# Reshaping a nanobody against a Chlorobiales ferredoxin

The target is a ferredoxin from Chlorobiales: MRFSHHLFTCTNTATCAQYGSEEIQQYLKARLKELKLHREIRANKSGCLDACGFSPVTVIYPEGIWYRITTVEEAEEILRQHILGGKPVERLMVRDLNPHYNFSKEHTTSASGS

The starting nanobody, numbered sequentially along its chain: QVQLVESGGGLVQPRGSLRLSCAASGFTGPIYAYSWYRQAPGKEREMVSTIYPRLGLINYSDSVKGRFTISRDNAKNTVYLHMNSLKPEDTAVYYCNALDLYVDPWGQGTQVTVSS

All structures and outcomes here are model predictions, untested by experiment.

## CDR2 and CDR3

The first mutant is R54F+L99R. In the starting binder, Arg54 rests against the target's Gly85 and Gly86, and Leu99 against its Arg80. The pair is predicted to yield a far looser binder and is dropped. No reliable bound structure emerges, so there are no contacts to read, though an arginine at 99 might be repelled by the target's Arg80.

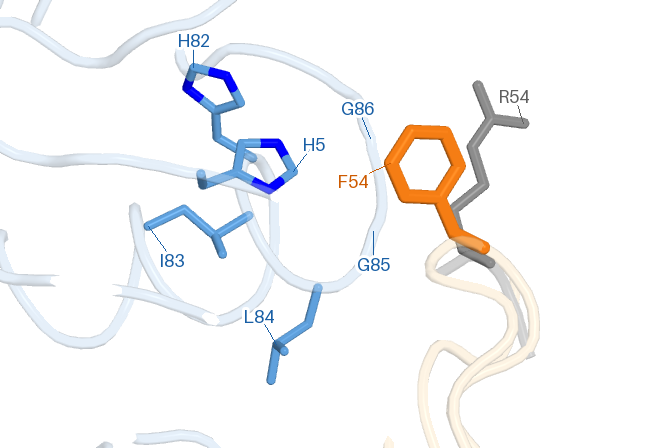
R54F, with the old side chain in gray, the new one in orange, and target residues including Leu84, Gly85 and Gly86 in blue. The close-ups each come from a single predicted structure, whose polar contacts are dashed; a bond that most other predictions lack is treated as absent in the text.

R54K+L99A alters the same two contacts. According to the prediction, it makes the binder worse at holding the target. Lys54 reaches only the target's Gly85, and Ala99 has no lasting contact. Alanine is probably too short to cover Arg80, although the lysine may share the blame.

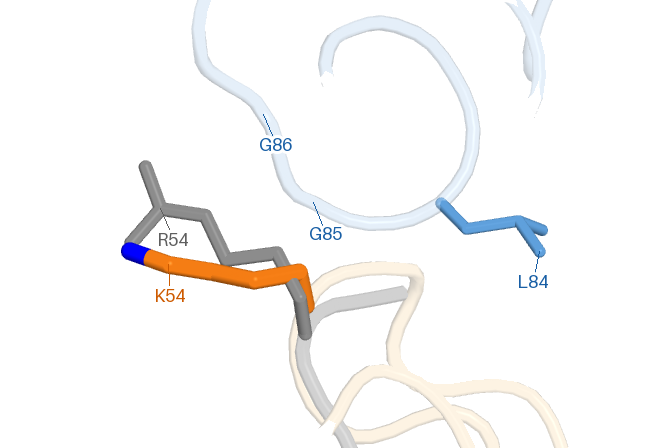
R54K beside the target's Leu84, Gly85 and Gly86.

Next is Y52H+L101F. The binder's Tyr52 hydrogen-bonds to the backbone of the target's Leu35 and lies against Leu37 and Leu84, while binder Leu101 grazes Glu77, Arg80 and Gln81. The replacements make predicted binding weaker. His52 keeps the hydrogen bond but loses Leu84, suggesting that a smaller, more polar ring fills this hydrophobic patch poorly. Phe101 meets Glu77 and Gln81, binder Leu55 gains Leu37, and binder Tyr32 loses Gln81.

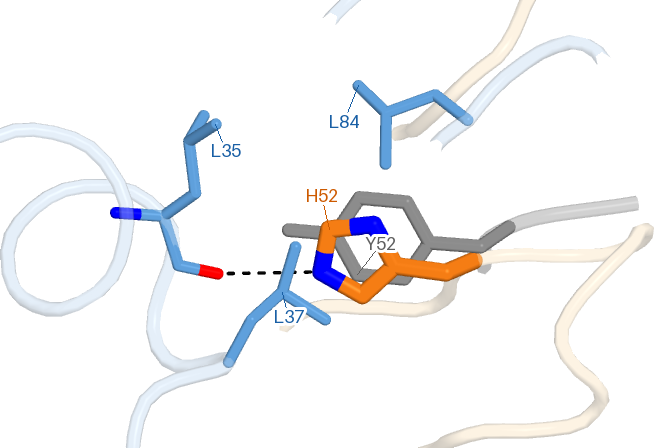
Y52H among the target's Leu35, Leu37 and Leu84.

In Y34F+L57I, the binder's Tyr34 has no regular partner on the target, and its Leu57 touches the target's Glu40. The pair seems to help binding in the model and becomes the working design. Phe34 still makes no consistent contact, but Ile57 adds the target's Leu37, as does binder Leu55. Better coverage of that leucine is a plausible reason, though an indirect effect of Phe34 is possible.

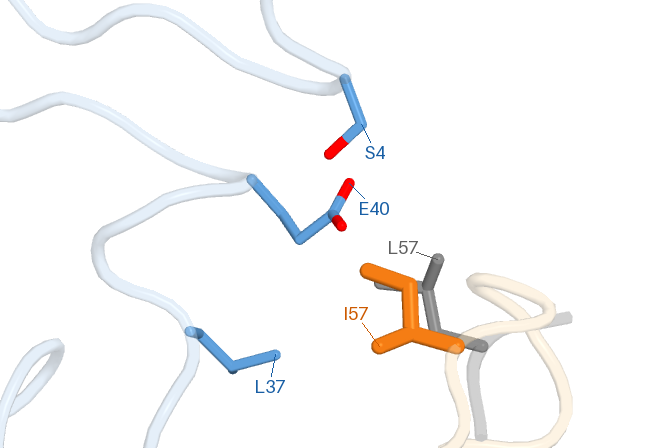
L57I with the target's Ser4, Leu37 and Glu40.

## Around the target's Arg80

L99V+L101P replaces the binder leucine lying against the target's Arg80 and the one brushing Glu77, Arg80 and Gln81. Applied to the working design, it is expected to yield a looser binder. Both new residues only skim Arg80. Their shorter reach may matter, and proline could also constrain the shape of CDR3.

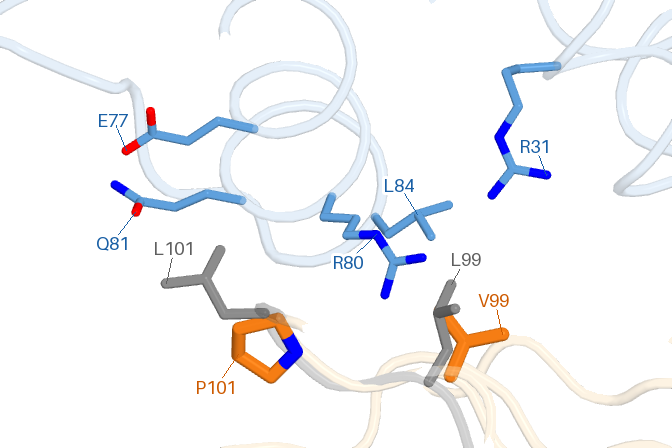
L99V+L101P near the target's Glu77, Arg80, Gln81 and Leu84.

Y52V+L101Y changes that lightly engaged Leu101 along with binder Tyr52, the partner of the target's Leu35, Leu37 and Leu84. The prediction makes this mutant worse at holding the target. Val52 keeps Leu37 and Leu84 but loses the bond to Leu35, and binder Leu55 slips off Leu37. Tyr101 meets Gln81 and hydrogen-bonds to Glu77, while binder Asn59 bonds to Glu40. These exposed bonds, competing with water, may not repay the loss of the ring at 52.

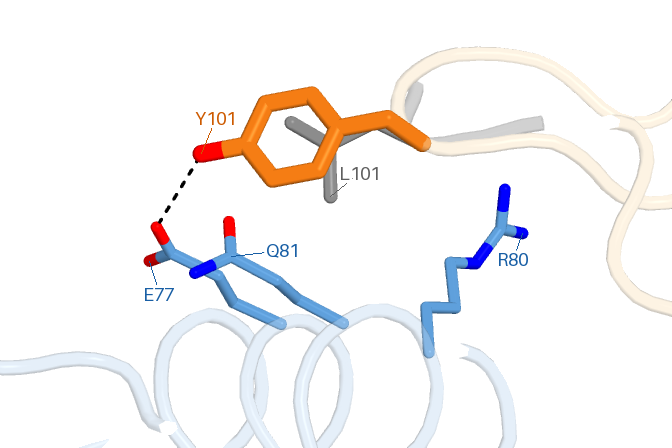
L101Y facing the target's Glu77, Arg80 and Gln81.

Y32W+Y102W enlarges two binder rings. Tyr32 covers the target's Arg80, Gln81, Leu84 and Gly85, while Tyr102 sits at the fringe of Glu77 and Arg80. The change makes computed binding weaker. Trp32 gives up Gln81, which binder Leu101 picks up, and Trp102 stays peripheral. The extra bulk appears to buy nothing, but the contacts do not clearly explain the decline.

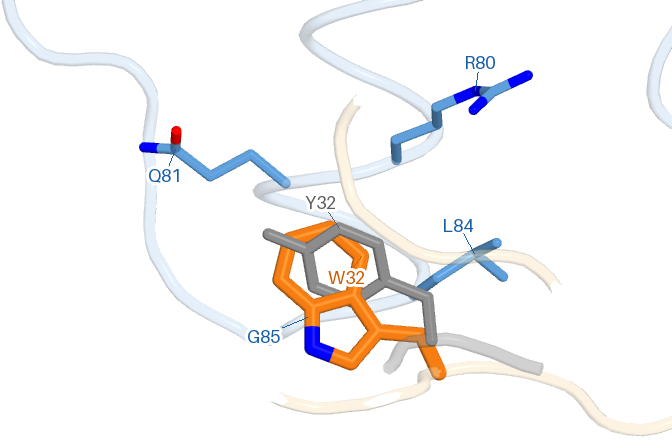
Y32W against the target's Arg80, Gln81, Leu84 and Gly85.

Y102R+D104H replaces the peripheral Tyr102 and the binder's Asp104, which forms a salt bridge with the target's Arg80. In the model, this seems to hurt binding. His104 holds no stable contact, and Arg102 only brushes Arg80. Removing a negative charge while adding a positive one beside that arginine is the likely cost.

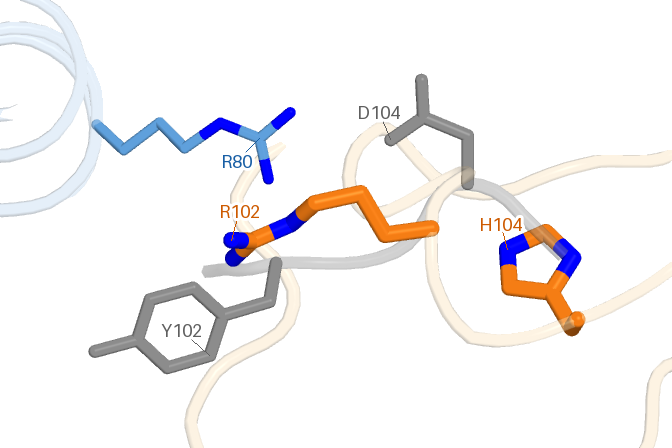
D104H+Y102R near the target's Arg80, with the old binder superimposed on the new pose.

## Around the target's Leu84 and Gly85

Y32L+R54F changes binder Tyr32, which spans the target's Arg80, Gln81, Leu84 and Gly85, and binder Arg54, which lies over Gly85 and Gly86. It is predicted to yield a tighter binder and becomes the working design. Leu32 keeps Arg80 and Leu84, Phe54 sits on Gly85, and binder Leu101 settles against Arg80 and Gln81. The slimmer residue at 32 may let CDR3 approach, while glycine's exposed backbone can suit a flat ring. Since Phe54 is tolerated here, Arg99 becomes the main suspect in the first mutant.

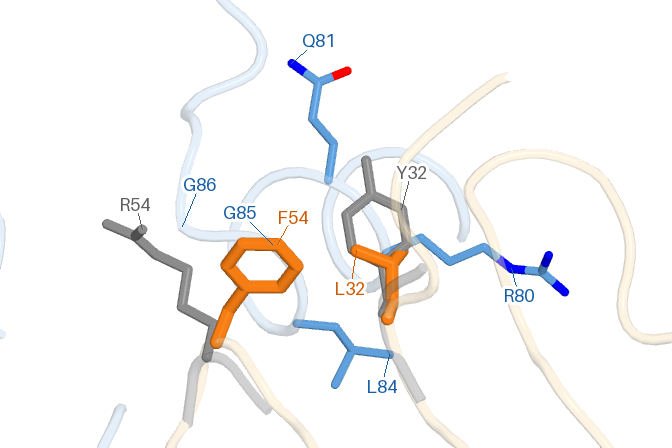
Y32L+R54F with the target's Arg80, Gln81, Leu84, Gly85 and Gly86.

L99V+V103L involves two binder contacts with the target's Arg80: the side chain of Leu99 and a backbone hydrogen bond from Val103. According to the prediction, the binder is no better or worse at holding the target, and the working design stands. Leu103 keeps the bond, which needs no particular side chain. Val99 again only skims Arg80, hinting that proline was the greater problem in L99V+L101P, although the surrounding sequence differs.

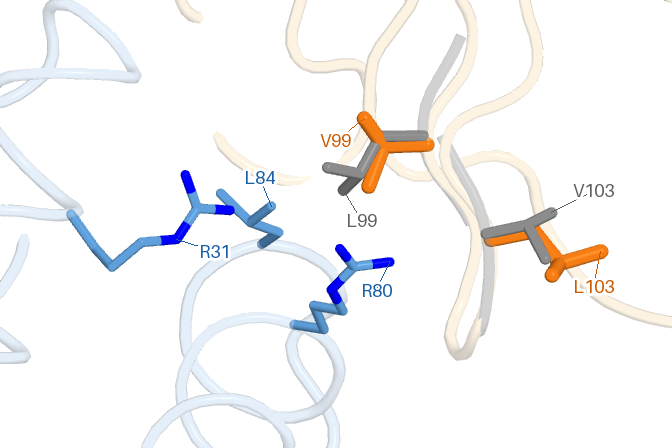
L99V+V103L near the target's Arg31, Arg80 and Leu84.

F54N+V103I swaps the binder's ring on target Gly85 and that same backbone-bonded valine. It makes predicted binding essentially no different and is set aside. Asn54 still touches Gly85 and hydrogen-bonds to the backbone of Leu84, while Ile103 retains the bond to Arg80. Binder Asp104 gains a salt bridge to the target's Arg31, but binder Leu55 loses Leu84. The gains and losses may cancel, and position 54 apparently does not need a ring.

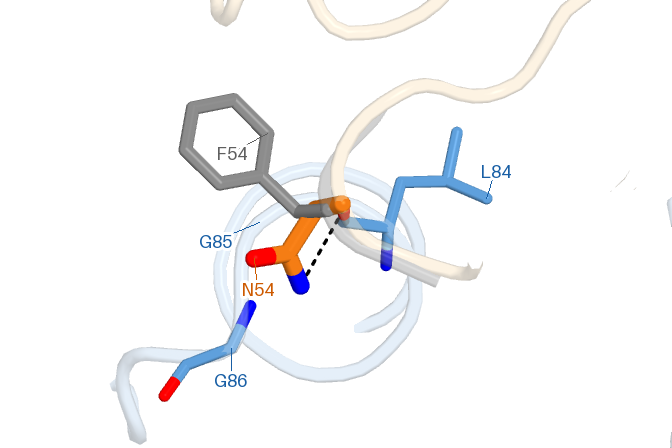
F54N beside the target's Leu84, Gly85 and Gly86.

L99F+L101F replaces two binder leucines that lean on the target's Arg80, with Leu101 also reaching Gln81. The pair seems to hurt modelled binding severely. Phe99 extends to the target's Leu35 and Leu84, Phe101 keeps the old partners, and binder Phe54 adds Leu84 and Gly86. However, binder Leu55 loses Leu84, and Val103 loses its bond to Arg80. The two rings may crowd their neighbors out of position, so touching more residues need not mean fitting better.

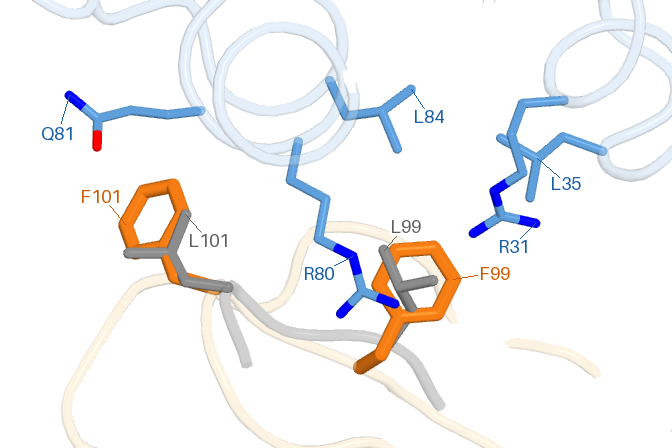
L99F+L101F among the target's Arg31, Leu35, Arg80, Gln81 and Leu84.

## The target's Leu35–Leu37 stretch and the adjoining helix

Y52F+F54Y removes a hydroxyl from binder Tyr52, which bonds to the target's Leu35 backbone, and adds one to binder Phe54, on Gly85. It is expected to yield a binder equivalent to the working design and is not kept. Phe52 nestles against Leu35, Leu37 and Leu84 without the bond, and Tyr54 stays on Gly85. Given the histidine and valine mutants, a large hydrophobic ring seems more important at 52 than the hydrogen bond.

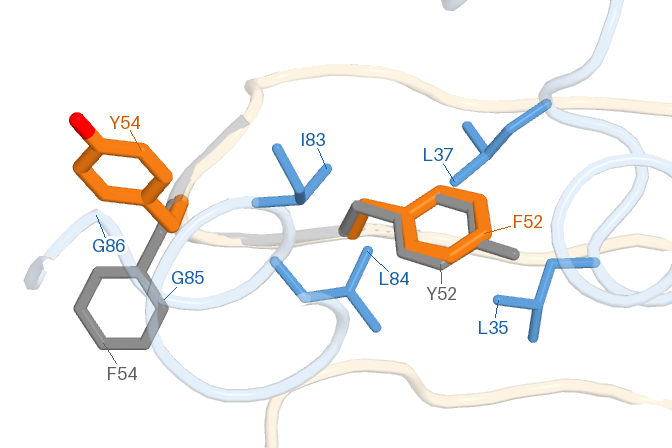
Y52F+F54Y with the target's Leu35, Leu37, Leu84, Gly85 and Gly86.

In N59Y+L99M, the binder gives up Asn59, hydrogen-bonded to the backbone of the target's Lys36, and Leu99, resting on Arg80. The prediction makes this mutant better at holding the target, so it becomes the working design. Tyr59 lies against Lys36, Met99 keeps Arg80, and the binder's framework Met47 gains Leu35. Lysine and arginine have long hydrocarbon stems beneath their charges, which a ring or a flexible methionine could cover well.

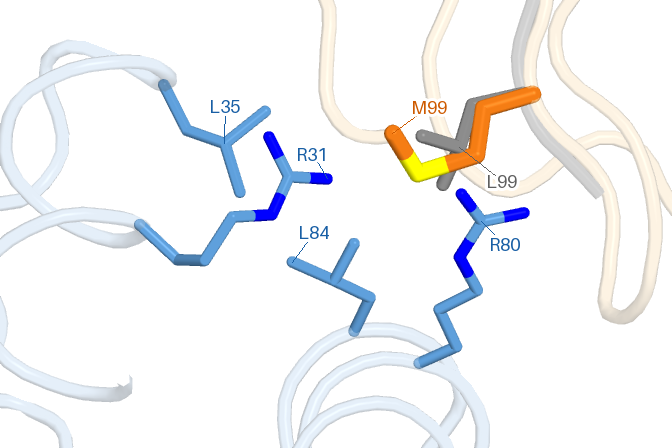
L99M near the target's Arg31, Leu35, Arg80 and Leu84.

Y52F+M99L again removes the binder's hydroxyl bond to target Leu35 and reverts Met99, on Arg80, to leucine. It makes computed binding about the same, so neither replacement is kept. Phe52 contacts the same three target leucines, and Leu99 holds Arg80. Leucine and methionine look interchangeable here, which points toward Tyr59 as the source of the previous gain without isolating it.

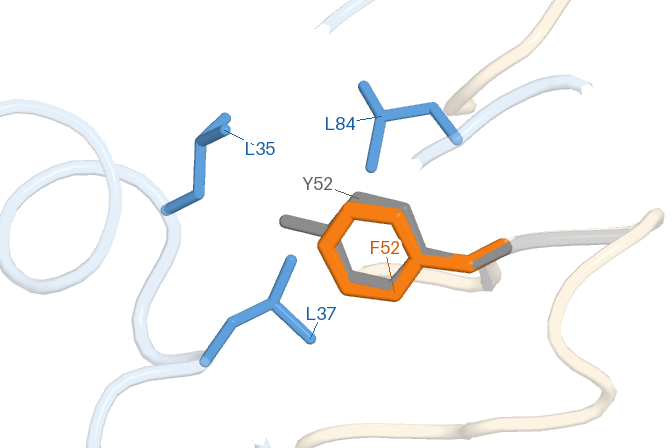
Y52F among the target's Leu35, Leu37 and Leu84.

L32R+Y59I replaces binder Leu32, against the target's Arg80 and Leu84, and binder Tyr59, against Lys36. It seems to hurt predicted binding and is dropped. Arg32 hydrogen-bonds to the Arg80 backbone and touches Leu84 and Gly85, while Ile59 keeps Lys36. Binder Phe54 gains Leu84 and Gly86, but binder Met47 loses Leu35, and Leu55 loses Ile41 and Leu84. Either the added positive charge or the missing ring could be disturbing the hydrophobic contacts.

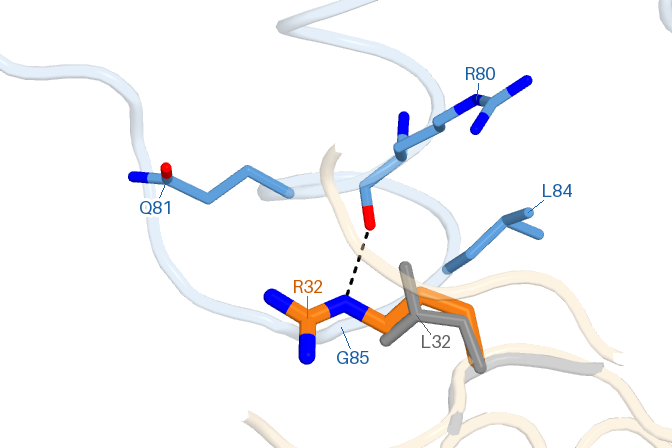
L32R with the target's Arg80, Gln81, Leu84 and Gly85.

## What this ferredoxin wants

The best design carries Y32L+Y34F+R54F+L57I+N59Y+L99M. It is predicted to bind far better than the starting nanobody, with a confidently modelled interface.

Its sequence: QVQLVESGGGLVQPRGSLRLSCAASGFTGPILAFSWYRQAPGKEREMVSTIYPFLGIIYYSDSVKGRFTISRDNAKNTVYLHMNSLKPEDTAVYYCNAMDLYVDPWGQGTQVTVSS

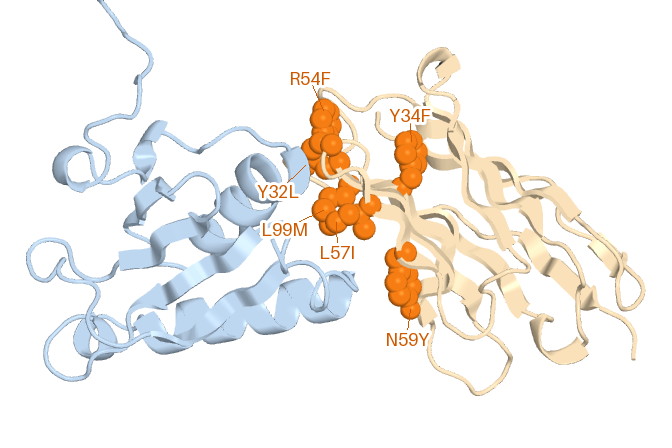
The final complex, with the target in pale blue, the binder in pale orange, and side chains that differ from the start as orange spheres.

The predictions favor hydrophobic coverage of the target's Leu35, Leu37, Ile41 and Leu84. The binder supplies it through tyrosine or phenylalanine at 52, supported by Met47, Leu55 and Ile57. Tyr59 suits the target's Lys36, while position 54, over Gly85, accepts phenylalanine, tyrosine or asparagine.

Around the target's Arg80, the predictions favor medium-sized aliphatic side chains: leucine at binder positions 32 and 101, and methionine or leucine at 99, where valine can be tolerated. Binder Asp104 provides the opposite charge, and the backbone of Asp100 adds a hydrogen bond. Position 103 accepts valine, leucine or isoleucine.

Because every replacement was tested in a pair, the cautions are inferences. The predictions argue against new positive charges near the target's Arg80, losing the binder's Asp104, shrinking the ring at 52, and alanine at 99 or proline at 101. They also disfavor bulky rings at 99 and 101 together, even when those rings reach more of the target.